# Shaping a minibinder for a coral DED protein

Let's begin with an arginine. It sat in a loop of our target, a DED domain-containing protein from Acropora, offering a binder both a positive charge and a backbone to pair with. Nothing here was made or tested in a laboratory: all structures and binding effects were computed.

Target sequence: MSEVTYNDLLYRISKRIDKINALEHVLYVCRGKLPHGASDTIRDTRSLFEKLEESNYLGVGSLRVLKDVLKALKEWDLHEKVENFERLRGEYEKLRETVIRVLEELNDMERLKSAVGKRKIPKERKNDVRSLVNVLRTDCLDLFRGIFTELNNDELRTALEKYQNRRTQYEACEKEEGSLVT

Starting binder, 64 residues: SRLEAAFERYKRNGSLSASDRRFVRRFFDKYELNWEYILKEYAAGNISLDEFDFDPADEEEFLQ

Predicted structure:
């Protein structure tokens, strides 16, 4: 699950909120999550989202504040987009856990180290599958594609297919809505 | 280093400024590493930045 997908979601929502001139309403909704006086320096929704991210109220894994904002604005189509993103994230986390379990059962750290290659991973993280996968960027599961192909593991194939189907559905919904709006 | 300074500010304050966040994200993306996980583990005392053996010159390309 790439950070680019999350950032694109925030960008699109921020543009919508600014387009409908709802920033002051959103600042009111978020007032308990902002430092005192911060709302006076926030001039667009992207800057607000940056402040919320700085304070850990907003992130890839923490979208409740965004849904509360969209609910307050009665932007139900955008609220559904956030929920679709959360479903995609949830499916990715299931895939990630399946990958970790399958690689732990394989117990072939030399193959994993080869797939990771020259990346700057601490030596002690290379000897434990979960630690290795956790330090890698969240969209780096593709590094293990050669291993996945060789393993022919049904559980892993199913998890990969479920994620790819969810991602295809997510991307199709994004493209269809963009066409209807333009 | 700027990276260590940003990580220590996070450990003290529980947050990163927008400038620190952009720098940290770009730095770790170069290495294809999960900056958010590493930052949180650093603050919890579970990871040291010295473990990664980063090239100091890599920070210089972001100082512009």
């Amino acid at each position: 699950m790439s950070e680019v997908t999350y950032n694109d979601l925030l960008y699109r929502i921020s543009k919508r909120i600014d387009k409908i001139n709802a920033l002051e309403h959103v600042l009111y909704v978020c007032r308990g999550k902002l430092p005192h006086g911060a709302s006076d320096t926030i001039r667009d929704t992207r800057s607000l989202f940056e402040k919320l991210e700085e304070s850990n109220y907003l992130g890839v894994g923490s979208l409740r504040v965004l849904k509360d904002v969209l609910k307050a604005l009665k932007e139900w189509d955008l609220h559904e987009k956030v929920e679709n993103f959360e479903r995609l994230r949830g499916e990715y986390e299931k895939l990630r856990e399946t990958v970790i379990r399958v690689l732990e059962e394989l117990n072939d750290m030399e193959r994993l180290k080869s797939a990771v290659g020259k990346r700057k991973i601490p030596k002690e993280r290379k000897n434990d599958v979960r630690s290795l996968v956790n330090v890698l960027r969240t969209d780096c599961l593709d590094l293990f594609r050669g291993i996945f192909t060789e393993l022919n593991n049904d559980e892993l194939r199913t998890a990969l297919e479920k994620y790819q189907n969810r991602r295809t559905q997510y991307e199709a919904c994004e493209k269809e809505e963009g066409s209807l709006v333009t | 280093s700027r990276l260590e300074a940003a990580f220590e500010r996070y450990k003290r304050n529980g947050s990163l400024s927008a400038s620190d966040r952009r720098f940290v994200r770009r730095f770790f993306d170069k290495y294809e590493l999960n900056w958010e996980y590493i930052l949180k583990e650093y603050a919890a005392g579970n990871i040291s930045l010295d473990e990664f053996d980063f090239d100091p010159a890599d920070e210089e390309e972001f100082l512009q």

That arginine was the target's Arg137, and the binder's Glu32 hydrogen-bonded to it backbone to backbone. Nearby, binder Asn34 paired likewise with target Val135, while a later binder loop lay against target Lys120, Pro122 and Arg125. Each design added substitutions to the current lead, the best binder up to that point.

## L16M, S17E and Y37R

At first pass, L16M, S17E and Y37R seemed to hurt predicted binding. No reliable pose emerged. The binder's loop residues 16 and 17 had only grazed target Glu54, whereas Tyr37, in helix 3, had packed on target Asn134 and Val135. Losing that ring was a plausible cause, though not an isolated one.

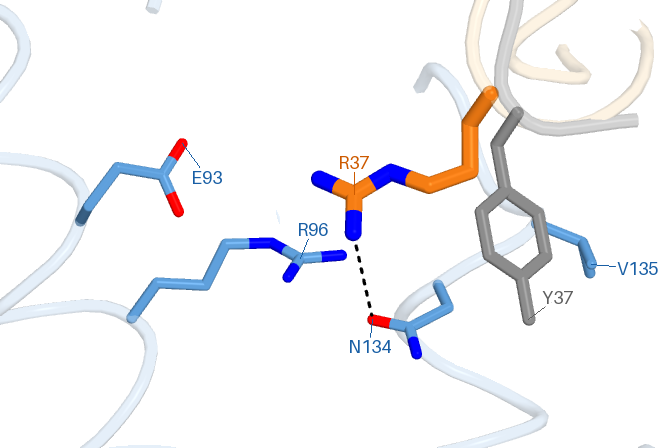
Y37R near target Asn134 and Val135, with the old side chain gray, the new one orange and target residues blue. The close-ups each come from a single predicted structure, whose polar contacts are dashed; the text goes by what most predictions agree on, which may be fewer bonds.

## I47M

Applied to the current lead, I47M favored binding in the model. Both side chains packed on target Arg125 from a binder loop. Flexible methionine may have fitted the arginine's hydrocarbon stem better, but the contacts showed no difference. Met47 was carried forward.

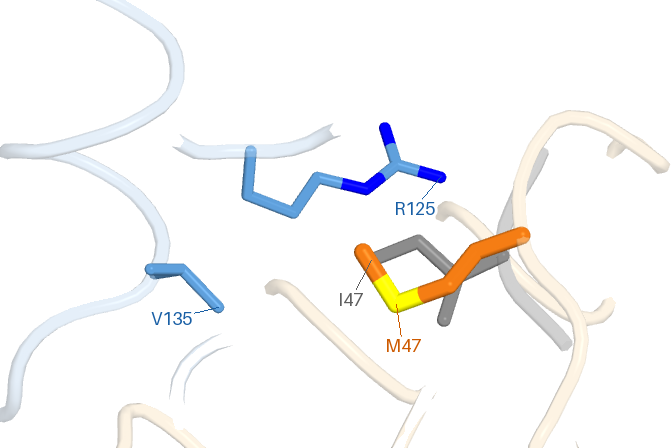
I47M beside target Arg125 and Val135.

## R25H, E32L and F52V

In terms of predicted binding, R25H, E32L and F52V were a step backward. Binder His25, in helix 2, lost arginine's salt bridge to target Glu3. Leu32 kept the backbone bond to target Arg137 and packed on Arg119 and Cys140, but gave up the Arg119 salt bridge. Val52 still packed on target Pro122. Binder Glu51 also lost its bridge to target Arg125, although Glu41 gained one. Weaker charge pairing may explain the decline.

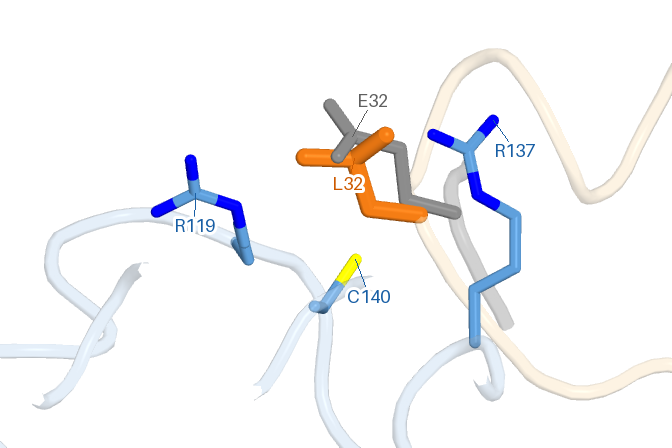
E32L among target Arg119, Arg137 and Cys140.

## S15W, E32G and I38F

Here's what S15W, E32G and I38F did: they sharply lowered predicted affinity. The binder could no longer be placed with confidence. Its Ser15 had been peripheral, but Glu32 had bridged to target Arg119, and Ile38, in helix 3, had packed on target Val135. Glycine could have loosened the loop, or either large ring could have crowded the interface.

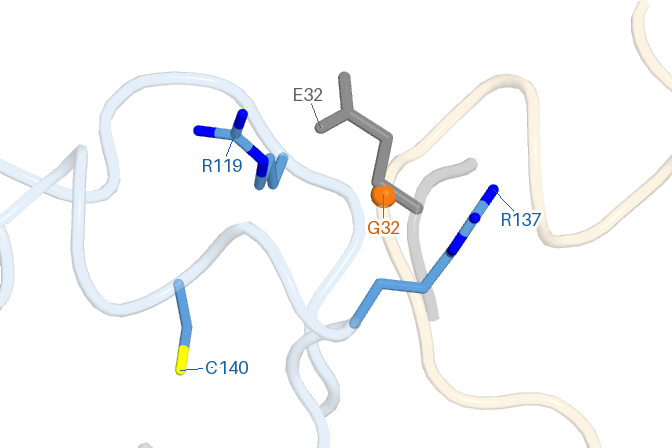
E32G near target Arg119, Arg137 and Cys140.

## F52W

After F52W, the binder was predicted to hold the target more loosely than the current lead did. Phenylalanine had packed on target Pro122 from its loop; tryptophan also reached Lys120 and Val135. Binder Ile38, however, lost contact with Val135, so in this setting the larger ring may have displaced useful packing.

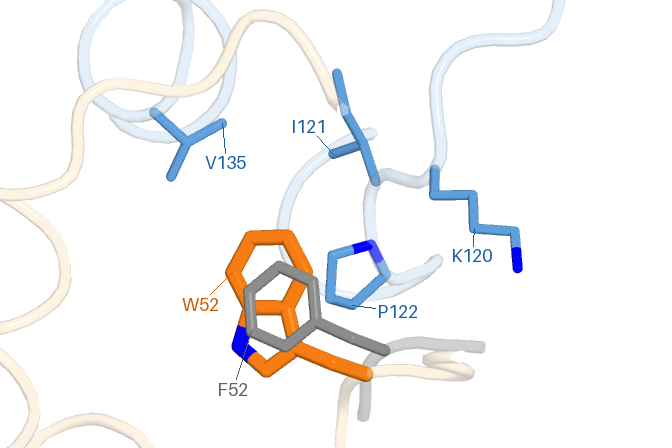
F52W with target Lys120, Ile121, Pro122 and Val135.

## A18S, D29N and N46R

On a quick look, A18S, D29N and N46R seemed neutral for predicted binding. In binder helix 2, Ser18 added a hydrogen bond and packing with target Glu54, while Asn29 traded a salt bridge to target Arg137 for a hydrogen bond to Glu3. Binder position 46 kept its backbone bond to target Arg125. Gains and losses may have cancelled, and the lead stayed unchanged.

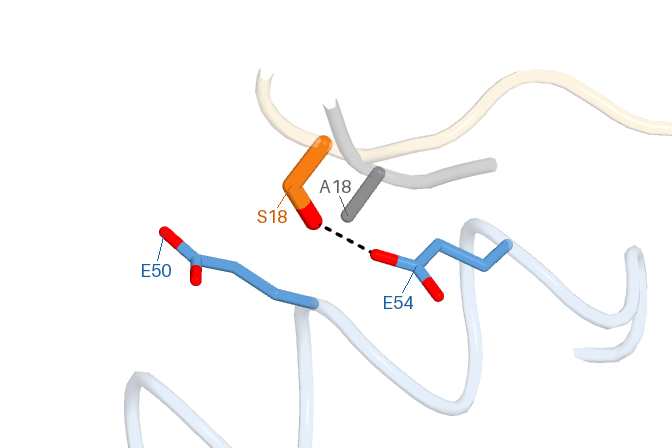
A18S beside target Glu50 and Glu54.

## A18R, N34Q and F52L

Applied to the current lead, A18R, N34Q and F52L strongly disfavored computed binding. No dependable pose remained. Binder Ala18 had bonded to target Glu54, Phe52 had packed on Pro122, and Asn34 had hydrogen-bonded to the backbones of Asn134 and Val135. Glutamine's extra length might have spoiled that loop's fit, but any of the substitutions could have contributed.

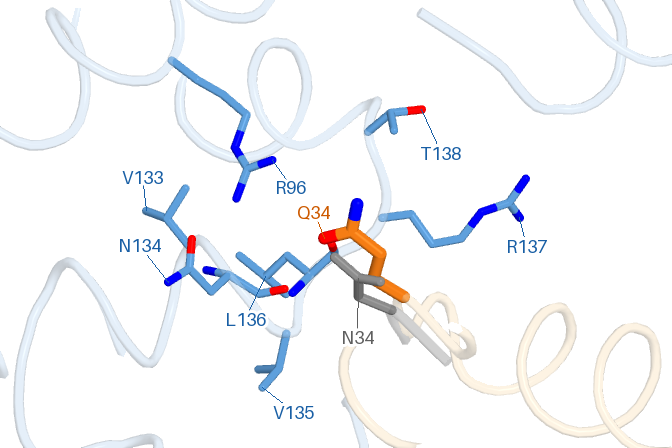
N34Q along the target stretch from Val133 to Thr138.

## N34D

For predicted binding, N34D was a setback. Binder Asp34 kept the backbone pairing with target Val135 but lost the bond to Asn134's backbone, and binder Ile38 slipped off Val135. Asparagine's amide can donate a hydrogen bond to a carbonyl, whereas charged aspartate cannot, which probably mattered here.

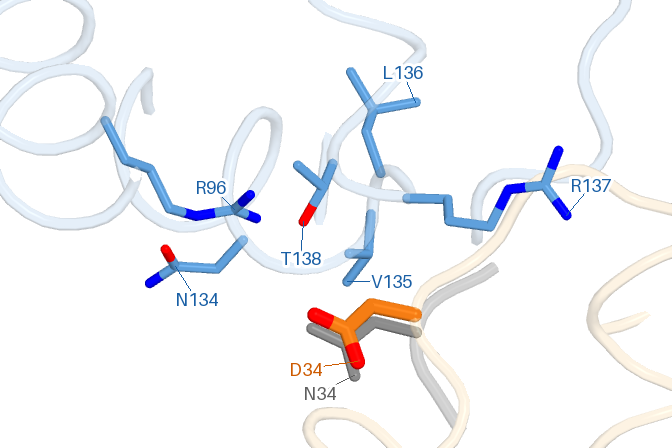
N34D near target Asn134, Val135 and Leu136.

## L33F

What did L33F do? It left predicted affinity about the same. Leucine in this binder loop had only brushed the target, while phenylalanine packed on target Lys120, Ile121, Val135 and Leu136. Binder Ile38 again lost Val135, perhaps offsetting the gain. Leu33 stayed.

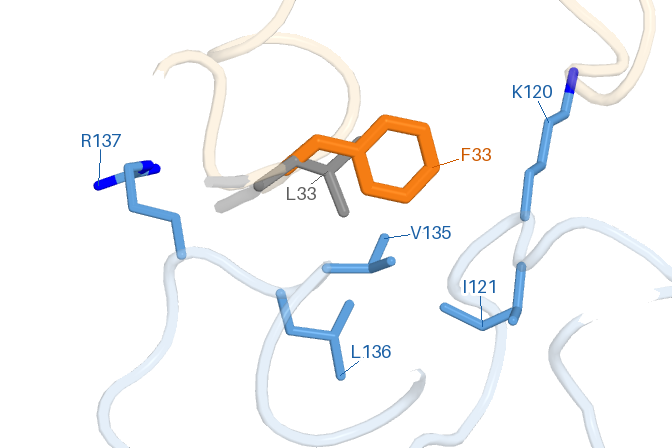
L33F among target Lys120, Ile121, Val135, Leu136 and Arg137.

## E32D, D53Q and D58E

After E32D, D53Q and D58E, the modelled binder held on more tightly than the current lead. The shorter Asp32 bridged to target Arg137 as well as Arg119, kept its backbone pairing and packed on Cys140. Binder Gln53 lost a backbone bond to target Lys120, but Glu58, in helix 4, formed a salt bridge with that lysine where aspartate had made no steady contact. Better-placed negative charges likely helped, and all three substitutions were kept.

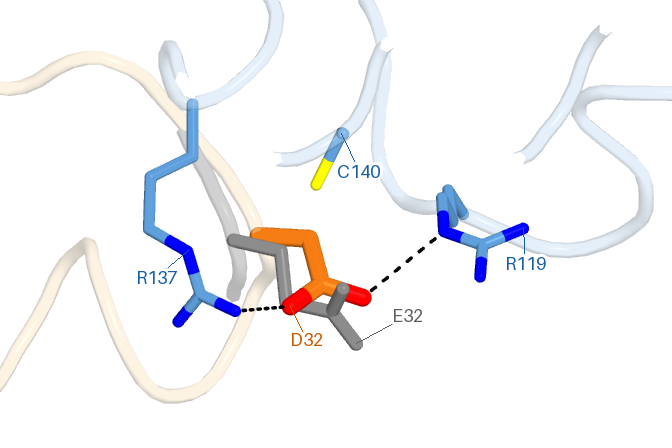
E32D with target Arg119, Arg137 and Cys140.

## D29F, Y31F and D55T

At first pass, D29F, Y31F and D55T seemed to help predicted binding. Binder Phe29 removed a negative charge near target Glu3 and packed on Arg137, retaining its backbone bond. Phe31 packed on target Lys120 as tyrosine had, and position 55 still only skimmed it. Relieved repulsion and new packing at 29 offered an explanation, though neither was isolated. All three joined the lead.

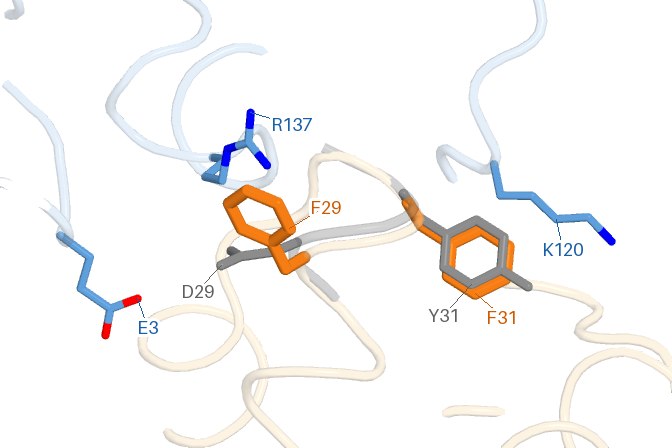
D29F and Y31F with target Glu3, Lys120 and Arg137.

## S17K, R22H and F54M

Applied to the current lead, S17K, R22H and F54M disfavored modelled binding. Binder positions 17 and 22 remained marginal, near target Glu54 and Glu50. In the binder's later loop, Met54 largely lost phenylalanine's packing on target Lys120, suggesting that a flat ring suited the lysine's stem better. Binder Phe29 and Asn34 also lost hydrogen bonds.

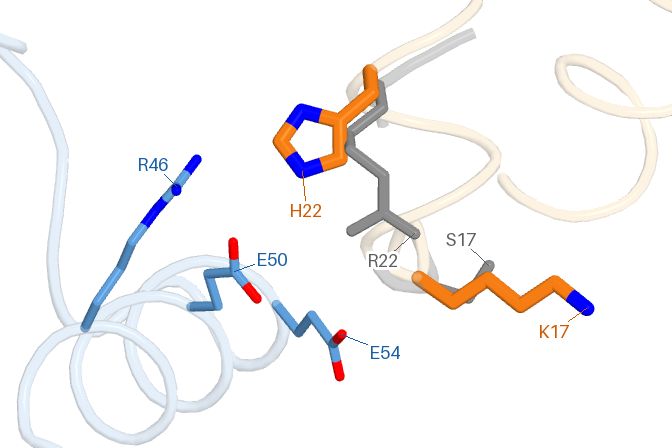
R22H and S17K near target Arg46, Glu50 and Glu54.

## D32E

In terms of computed binding, D32E was a step back from the current lead. Restoring glutamate preserved the salt bridge to target Arg119 and the backbone pairing, but lost the Arg137 bridge and Cys140 packing. This single reversal supported aspartate's share in the earlier gain: the charge was identical, so reach probably made the difference.

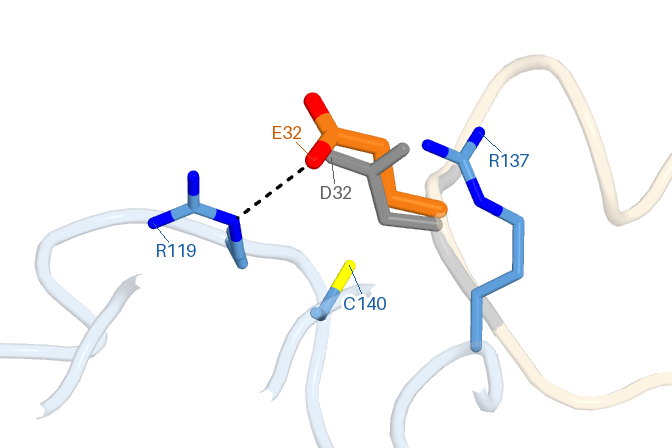
D32E beside target Arg119, Arg137 and Cys140.

## R22Y, Y37I and E58W

Here's the effect of R22Y, Y37I and E58W: predicted affinity fell steeply. The model found no convincing pose. Binder Arg22 had scarcely met the target, but the other substitutions removed the ring that lay on target Asn134 and Val135 and the acid that paired with Lys120. Either loss might have unsettled the complex.

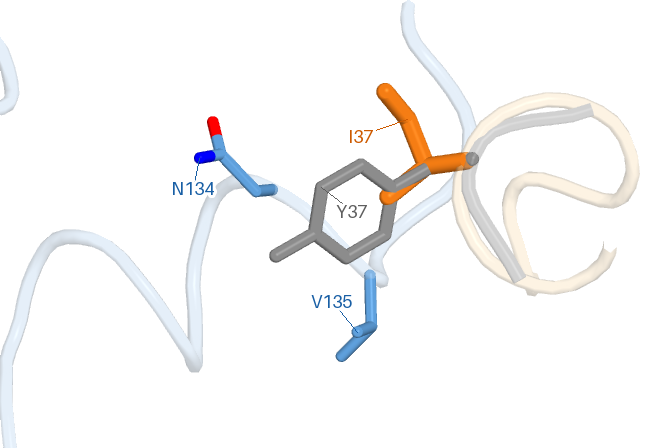
Y37I near target Asn134 and Val135.

## R21F, Y37S and E51F

After R21F, Y37S and E51F, the binder's predicted grip was far looser than the current lead's. Binder Phe21, in helix 2, packed on target Glu53 and Glu54 but lost the Glu53 salt bridge. Phe51 stayed on target Pro122 without glutamate's bridge to Arg125. Ser37 bonded to target Asn134's backbone but gave up tyrosine's packing. The new contacts apparently made poor replacements.

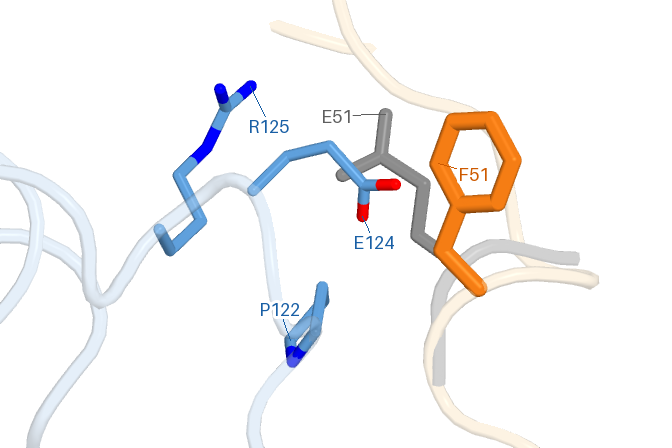
E51F with target Pro122, Glu124 and Arg125.

## F52W

On this pass, F52W seemed to help predicted binding. Tryptophan kept phenylalanine's packing on target Pro122 and Val135 and added Ile121. Binder Asp32 gained hydrogen bonds to target Thr138, and Tyr37 to Asn134, although Ala18 lost its contacts and Phe29 its backbone bond. The same substitution had hurt earlier, but this time binder Ile38 stayed on Val135. The intervening changes may have seated the loop to accommodate the ring. Trp52 was retained.

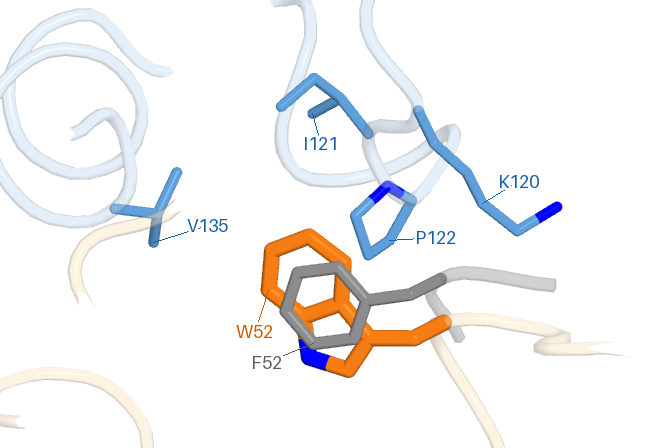
F52W against target Lys120, Ile121, Pro122 and Val135.

## Y37H

Applied to the current lead, Y37H disfavored predicted binding. Histidine still packed on target Asn134 and Val135 but lost the hydrogen bond to Asn134, which tyrosine's longer reach and hydroxyl probably made possible.

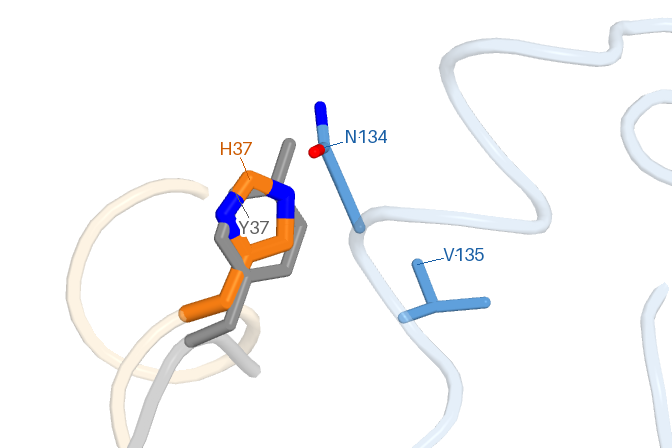
Y37H beside target Asn134 and Val135.

## What this target wants

The best design combined D29F, Y31F, E32D, I47M, F52W, D53Q, D55T and D58E. It was predicted to bind far better than the start, with a confidently modelled interface.

Final binder: SRLEAAFERYKRNGSLSASDRRFVRRFFFKFDLNWEYILKEYAAGNMSLDEWQFTPAEEEEFLQ

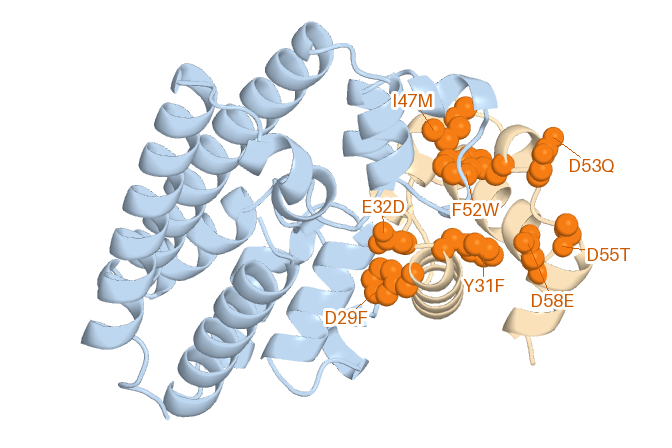
The final complex, with the target pale blue, the binder pale orange and side chains that differ from the start as orange spheres.

The predictions favored a short acid at binder position 32, between target Arg119 and Arg137, and asparagine at 34 to bond with the target's backbone. They favored tyrosine at 37 against target Asn134 and Val135, and methionine at 47 on Arg125. Tryptophan at 52 suited target Ile121, Pro122 and Val135, but only in the later background.

With less direct support, they favored binder Glu51 and Glu58 opposite target Arg125 and Lys120, Arg25 opposite Glu3, and phenylalanines at 29, 31 and 54 against the basic side chains of Arg137 and Lys120.

They argued against lengthening the acid at binder position 32, making 34 acidic or replacing Tyr37, and suggested caution about trading salt bridges for hydrophobic contacts, or adding bulk that costs binder Ile38 its contact with target Val135.